Engineer: What stands out at this site is a tryptophan, sitting in a loop just before a Cys-Pro-Tyr stretch. The target is a glutaredoxin domain-containing protein from Prymnesiophyceae, and the binder is a nanobody.
Target: MTWALLGLLVGSSHALHVSHVPHRFTPRSTRCGAPLLTASPTNLEETISQTVSKDQVVIWSKSWCPYSAQVKALFDDMSQPWTAIELDERDDGEQLQVALLAMTQQRTVPNVFIAGRHLITKDLCDLRDTPQPARSAKLDKWLLEGPPPPTAM
Starting binder: EVQLQASGGGFVQPGGSLRLSCAASGATSGDADGGWFRQAPGKEREFVSAIFNLPGVTHYYADSVKGRFTISRDNSKNTVYLQMNSLRAEDTATYYCAWFERDDGGVEPAYWGQGTQVTVSS

Predicted structure:
């Protein structure tokens, strides 16, 4: 039974910013003639920026994603607290993901921010593949200085 | 280009069973990562189940369907199946299959089939 793990995601209960998410009328299926919602309202980008600035590690996630689960376990192994936003459990999840794509150039999950800065997938994978104690040392540096900016923006 | 054909929907009484199929055609990698989502009228699309070709082969289910639905695949036919047992009225929805694309450390549904209707009513 994993109910205790759901309780550890308390930070998501304070994300009341969903109340100013713009209305969408377009069907969410892309195959039946309507694309996923493509608009990325400016207030969602502000919501993302505020969310990622509140905690040192923020993981934009989907509850069914095995890579998101591996990243959560990775930070647990380093005793690093994290906050996850489960996009598939929110009414505005697709719109948030479009905004994340615009801000980070990454459409996939997990989409990770450390110290308020986007951690590109390559650097996340490099962290995972780095053995201890160097892994924790690299994370400690990123917690203080932020991860390096993407090289191909 | 990958094209997905979903089939197997229909009308069934509560407690009944249906089996959905999602066949992929076109240029595929052969290691299918596929899944099912559903959308009831007036509701957001929600995750139902996925199967990933990862070490140890990983099957995922939404809490609402655990124990009743089983996802499986036949890689020789590039097909993913959803066996739906003990169906309930709340399972009524249009069911969409999806194929996932991966990058180095993440995943996203990239290809979607046309929906197949499942109606559970007495």
């Amino acid at each position: 039974m994993t109910w205790a793990l759901l309780g550890l995601l308390v930070g998501s209960s304070h994300a009341l910013h969903v109340s100013h998410v713009p209305h969408r009328f377009t069907p969410r299926s892309t195959r039946c003639g309507a694309p996923l919602l493509t608009a990325s309202p400016t207030n969602l980008e502000e919501t993302i920026s505020q969310t990622v600035s509140k905690d040192q590690v923020v993981i934009w996630s989907k509850s069914w994603c095995p890579y998101s689960a591996q990243v959560k376990a990775l930070f647990d192994d380093m005793s690093q607290p994290w906050t996850a936003i489960e996009l598939d459990e929110r009414d505005d999840g697709e719109q948030l993901q479009v905004a994340l794509l615009a801000m980070t150039q990454q459409r996939t999950v997990p989409n990770v921010f450390i110290a308020g800065r986007h951690l590109i997938t390559k650097d996340l994978c490099d962290l995972r593949d780095t053995p201890q104690p160097a892994r924790s040392a690299k994370l400690d540096k990123w917690l203080l200085e932020g991860p390096p900016p993407p090289t191909a923006m | 280009e990958v094209q997905l054909q979903a089939s197997g929907g229909g009308f069934v009484q509560p407690g009944g069973s249906l089996r959905l199929s999602c066949a992929a055609s076109g240029a595929t990698s052969g290691d299918a990562d596929g899944g099912w989502f559903r959308q009831a009228p007036g509701k957001e699309r929600e995750f139902v189940s996925a199967i990933f070709n990862l070490p140890g082969v990983t099957h995922y289910y939404a809490d609402s369907v655990k124990g009743r639905f089983t996802i499986s695949r036949d890689n020789s036919k590039n097909t993913v199946y959803l066996q739906m047992n003990s169906l309930r009225a709340e399972d009524t929805a249009t069911y969409y299959c999806a194929w996932f694309e991966r990058d180095d450390g993440g995943v996203e549904p990239a290809y979607w089939g046309q929906g197949t209707q499942v109606t559970v009513s007495s």

Analyst: Glutaredoxins are small redox proteins, and a Cys-Pro-Tyr motif is typical of their active site. Everything here about structure and binding is computed; none of it is measured. In the starting model, binder residues Phe37, Phe47, Phe52, Tyr60, Phe100 and Pro109 pack against target Trp64. That design is the first template.

Engineer: Start in CDR3. Does G106A leave binding unchanged?

Analyst: No, predicted binding goes down. Binder Gly106 lies in light contact with target Tyr67, Thr108, Val109 and Pro110. With alanine, the model no longer places the interface confidently. Probably even a methyl group is too big here. The template stays.

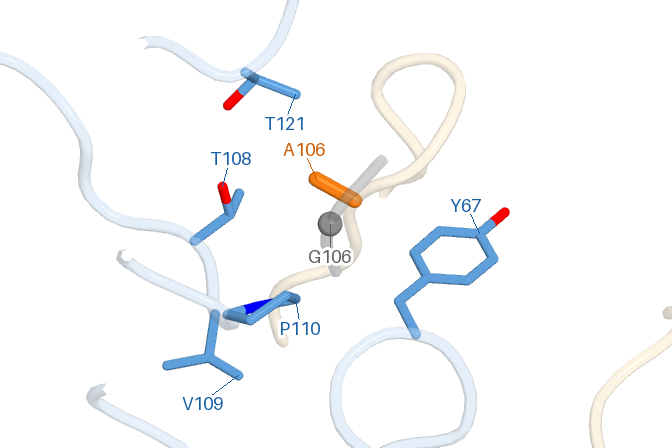
G106A laid onto the earlier design's pose, old side chain gray, new one orange, and target Tyr67, Thr108, Val109, Pro110 and Thr121 blue. Each close-up shows one of several predicted models, with close polar atoms joined by dashes; the description keeps to bonds found in a majority of the models.

Engineer: G106T + E108N, both in CDR3: good idea or bad idea for binding?

Analyst: Bad idea; predicted binding drops. Binder Glu108 forms a salt bridge with target Lys62, hydrogen-bonds to Gln97 and packs on Thr108. Asparagine has no charge to offer that lysine, which may explain part of the loss, but threonine at 106 changes too, so the blame can't be divided. No reliable pose emerges, and the template is kept.

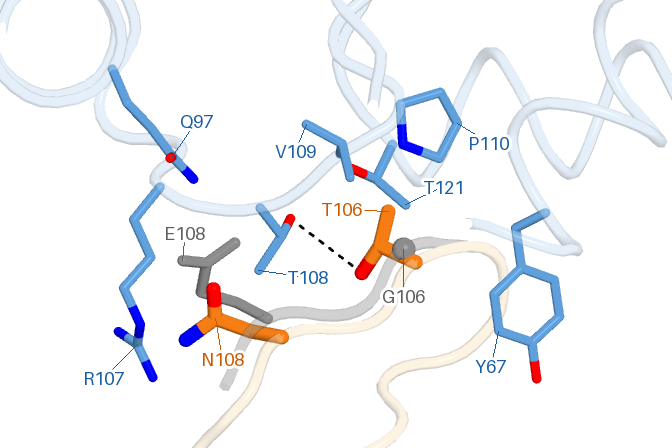
G106T + E108N with target Tyr67, Gln97, Arg107, Thr108, Val109, Pro110 and Thr121.

Engineer: Is E108T + P109Q, at the end of CDR3, tolerated without loss of affinity?

Analyst: No, much of the predicted affinity is lost. Glu108 is the partner of target Lys62, and Pro109 packs on Trp64. Threonine is uncharged and glutamine is polar, so both contacts are plausibly weakened, though the pair doesn't show which matters more. The interface can't be modelled with confidence, and the template stands.

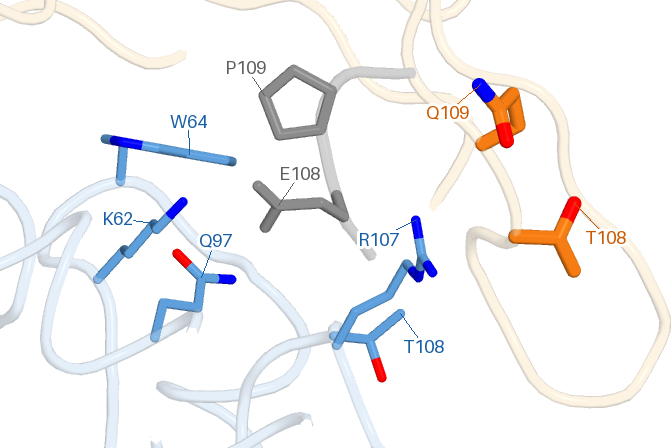
E108T + P109Q laid onto the earlier design's pose, with target Lys62, Trp64, Gln97, Arg107 and Thr108.

Engineer: Classify F52R + F100I, one replacement in CDR2 and one in CDR3.

Analyst: Strongly affinity-reducing, by prediction. Phe52 packs on target Trp64 and Pro66, and Phe100 packs on Trp64. The variant takes away both aromatic rings and leaves no dependable pose. Losing aromatic contact with the tryptophan is the likely reason, but the two positions aren't separated here. The template is unchanged.

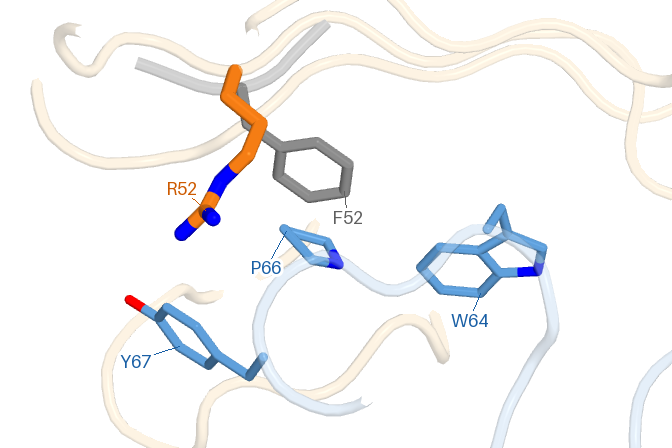
F52R laid onto the earlier design's pose, beside target Trp64, Pro66 and Tyr67.

Engineer: What does R102Y + G105D, in mid-CDR3, do to binding?

Analyst: It impairs predicted binding badly. Arg102 packs on target Tyr67, while Gly105 only grazes Tyr67, Val109, Pro110, Thr121 and Cys125. Aspartate puts a negative charge among mostly uncharged neighbors, a possible cause, though tyrosine at 102 may share it. The model finds no trustworthy placement, so the template remains.

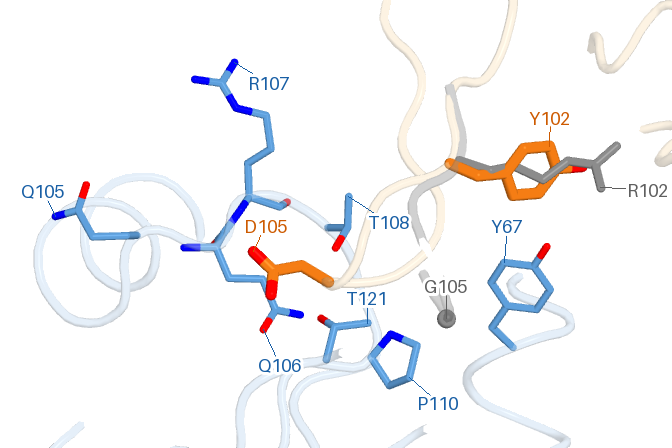
R102Y + G105D laid onto the earlier design's pose, with target Tyr67, Gln105, Gln106, Arg107, Thr108, Pro110 and Thr121.

Engineer: Does D103N + G106K, also in CDR3, leave binding unchanged?

Analyst: No, predicted binding goes down sharply. Asp103 hydrogen-bonds to target Thr108 and packs on it; Gly106 sits lightly nearby. Lysine is long and charged where glycine has no side chain, so crowding is a fair guess, but the aspartate's charge is lost as well. Confidence in the pose disappears, and the template holds.

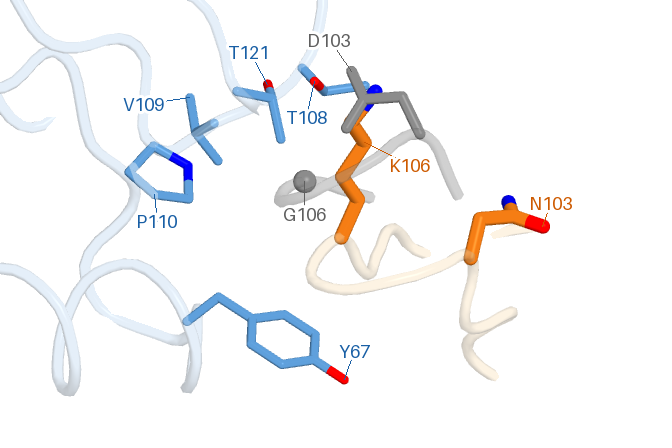
D103N + G106K with target Tyr67, Thr108, Val109, Pro110 and Thr121.

Engineer: F52D, alone in CDR2: good idea or bad?

Analyst: Bad idea; predicted binding drops heavily. This variant isolates position 52, where phenylalanine packs on target Trp64 and Pro66. Aspartate is small and charged, a poor match for those two hydrophobic residues, and the interface is no longer confidently modelled. The template keeps Phe52.

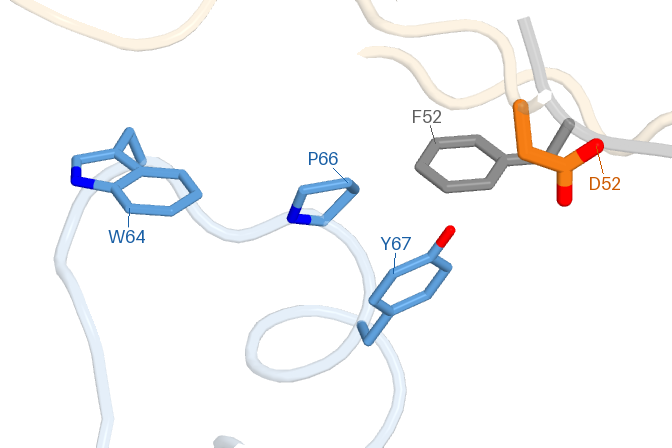
F52D beside target Trp64, Pro66 and Tyr67.

Engineer: Is F100V in CDR3 tolerated? It at least stays hydrophobic.

Analyst: No, predicted affinity falls a long way. Phe100 packs on target Trp64, and with valine no firm pose remains. Since valine is hydrophobic too, the inference is that the ring's size or aromaticity matters. The template keeps Phe100.

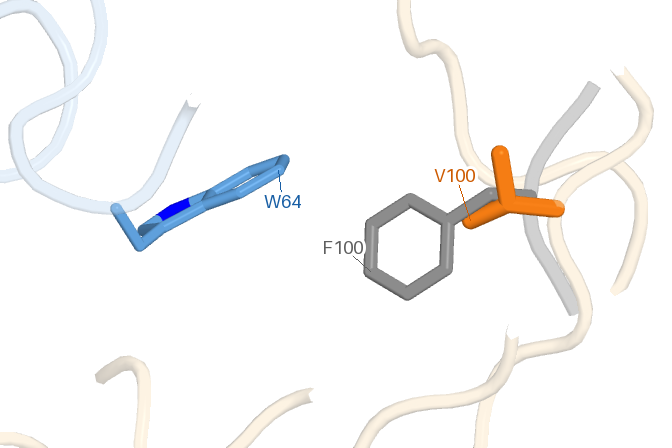
F100V laid onto the earlier design's pose, with target Trp64.

Engineer: Classify D104Y + V107A, both in CDR3.

Analyst: Affinity-reducing, by prediction. Asp104 lightly touches target Thr121, Cys125 and Arg128. Val107 packs on Cys65 and Tyr67, and its backbone hydrogen-bonds with the backbone of Val109. Alanine offers less surface for packing, and tyrosine adds bulk; either could be responsible for the uncertain pose. The template stays put.

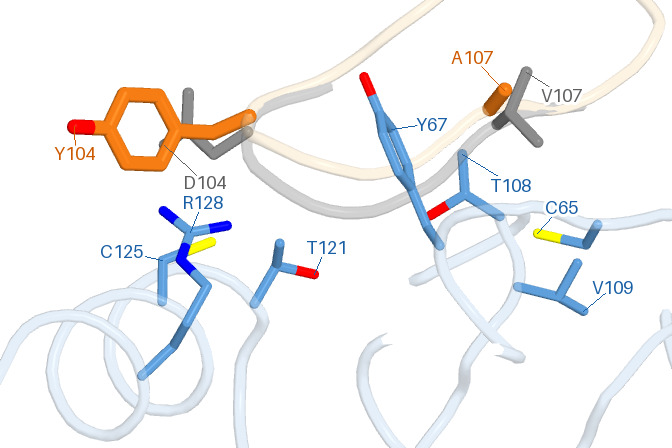
D104Y + V107A laid onto the earlier design's pose, with target Cys65, Tyr67, Thr108, Val109, Thr121, Cys125 and Arg128.

Engineer: What does R102K + G105L do?

Analyst: It enhances predicted binding, and both replacements enter the template. Lys102 still packs on target Tyr67, as arginine did. Leu105 now packs on Tyr67, Leu124 and Cys125, which glycine could not do, and binder Asp104 gains packing on Cys125. The added hydrophobic contact likely helps, though the two replacements are not tested apart.

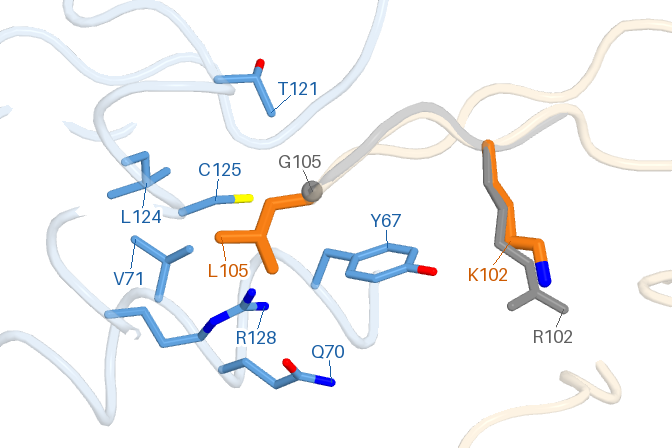
R102K + G105L with target Tyr67, Gln70, Val71, Thr121, Leu124, Cys125 and Arg128.

Engineer: Does F100W + G106F leave binding unchanged? One ring is swapped for a larger one, and another is added.

Analyst: No, predicted binding goes down by a wide margin. Phe100 packs on target Trp64, and Gly106 lies close to Tyr67, Thr108, Val109 and Pro110. Both replacements add bulk, so overcrowding is the simplest reading, without saying at which position. The pose is unreliable, and the template is retained.

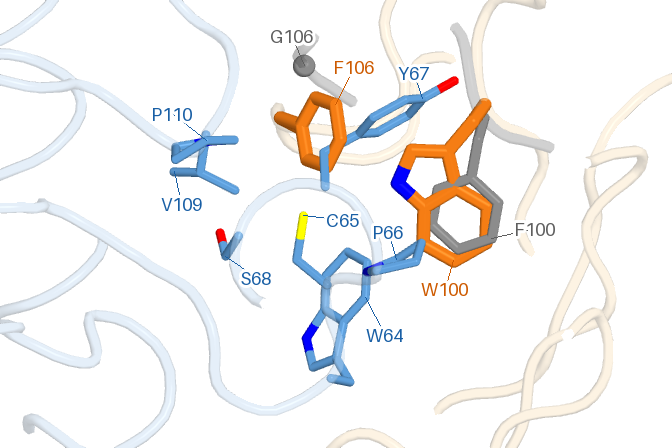
F100W + G106F laid onto the earlier design's pose, with target Trp64, Cys65, Pro66, Tyr67, Ser68, Val109 and Pro110.

Engineer: V107F in CDR3: good idea or bad?

Analyst: Bad idea; predicted binding drops steeply. Val107 packs on target Cys65 and Tyr67 and pairs through its backbone with Val109. Phenylalanine is hydrophobic as well, so its size is the likelier problem. No confident interface results, and the template keeps valine.

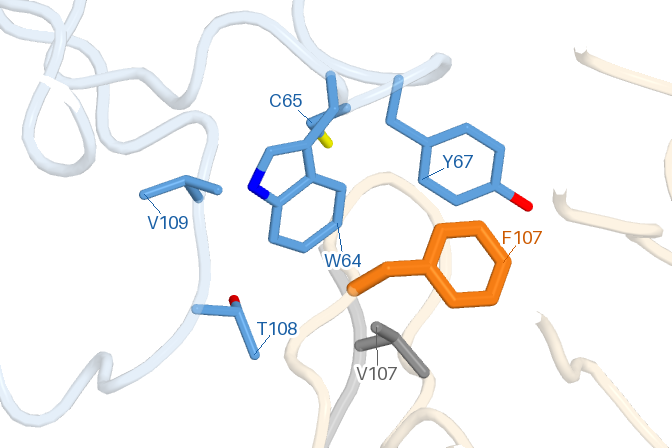
V107F with target Trp64, Cys65, Tyr67, Thr108 and Val109.

Engineer: Is K102Q + G106W tolerated without loss?

Analyst: No, some predicted affinity is lost, though this time the model does settle on a pose, a shifted one. Gln102 packs on target Tyr67 and adds a hydrogen bond to it, Trp106 packs on Thr108, and binder Asp104 forms a salt bridge with Arg128. Against that, Asp103 loses its contacts with Thr108, and Val107 its backbone pairing with Val109. Presumably the gains don't cover the losses. The template is unchanged.

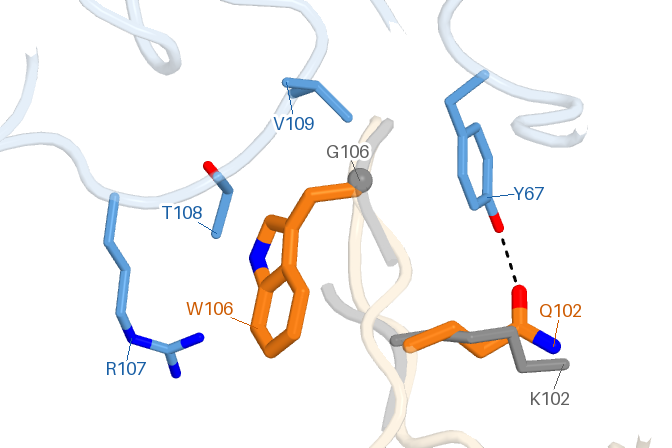
K102Q + G106W, with the old binder laid onto the new pose, and target Tyr67, Arg107, Thr108 and Val109.

Engineer: Classify L54I + D104G, in CDR2 and CDR3.

Analyst: Affinity-enhancing, by prediction, and both join the template. Ile54 packs on target Pro66 and Tyr67 just as leucine did. Gly104 touches Tyr67, Thr121 and Cys125 only lightly, where aspartate packed on Cys125, and Asp103 loses its contacts with Thr108. The contacts don't explain the gain, nor which replacement brings it.

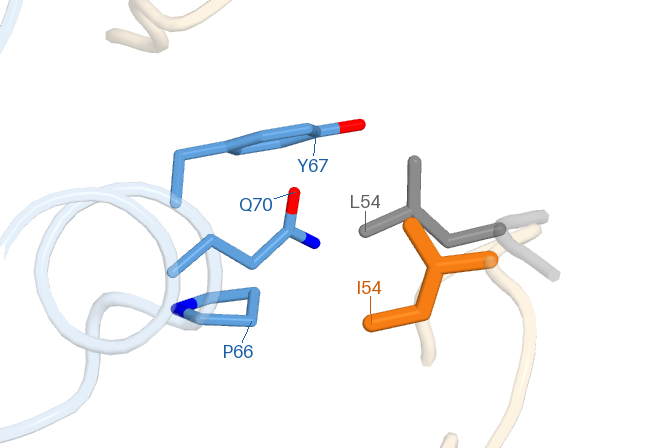
L54I beside target Pro66, Tyr67 and Gln70.

Engineer: And V107I in CDR3, what does it do?

Analyst: It enhances predicted binding, so isoleucine is carried forward. The listed contacts are the same before and after: packing on target Tyr67 and the backbone pairing with Val109. Isoleucine is slightly larger and more hydrophobic than valine, which may improve the fit, but the contacts alone don't show it.

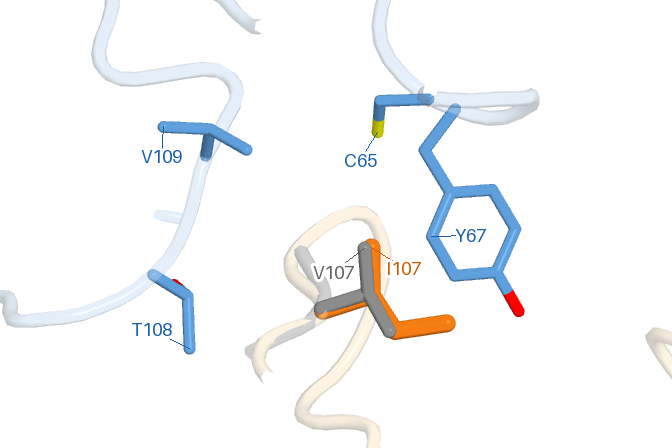
V107I with target Cys65, Tyr67, Thr108 and Val109.

Engineer: Where does that leave the design?

Analyst: This template is the best overall, predicted to bind far better than the start. It carries L54I, R102K, D104G, G105L and V107I.
Final binder: EVQLQASGGGFVQPGGSLRLSCAASGATSGDADGGWFRQAPGKEREFVSAIFNIPGVTHYYADSVKGRFTISRDNSKNTVYLQMNSLRAEDTATYYCAWFEKDGLGIEPAYWGQGTQVTVSS

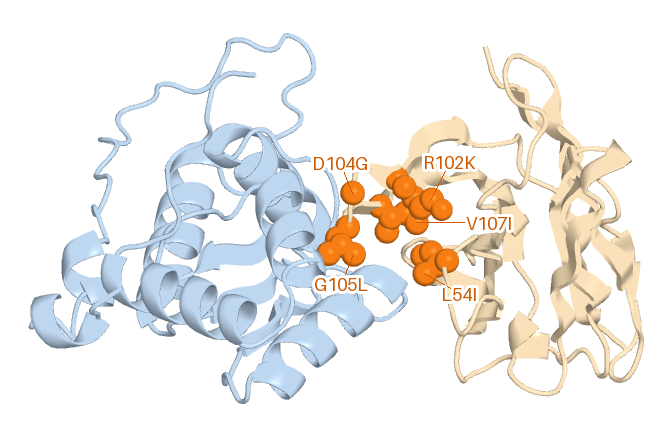
The whole final complex, target pale blue and binder pale orange, with the side chains that differ from the start as orange spheres.

Engineer: So what does this target want from a binder?

Analyst: The predictions favor phenylalanine at 52 and 100, against target Trp64. Aspartate at 52 and valine at 100 each fail alone; the other replacements there fail in pairs. Phe37 and Phe47 also pack on Trp64 but are never varied.

Around target Tyr67, they favor a mid-sized aliphatic at 107: isoleucine beats valine, phenylalanine is too much, and alanine loses only alongside D104Y. Leucine at 105 with lysine at 102 looks good, as does isoleucine at 54 with glycine at 104, but each pair is credited jointly.

Keep Glu108 facing target Lys62; both uncharged replacements lose, though always with a partner. Leave 106 as glycine: alanine loses alone, and every larger side chain loses in company. Above all, avoid charge at 52 and bulk at 106.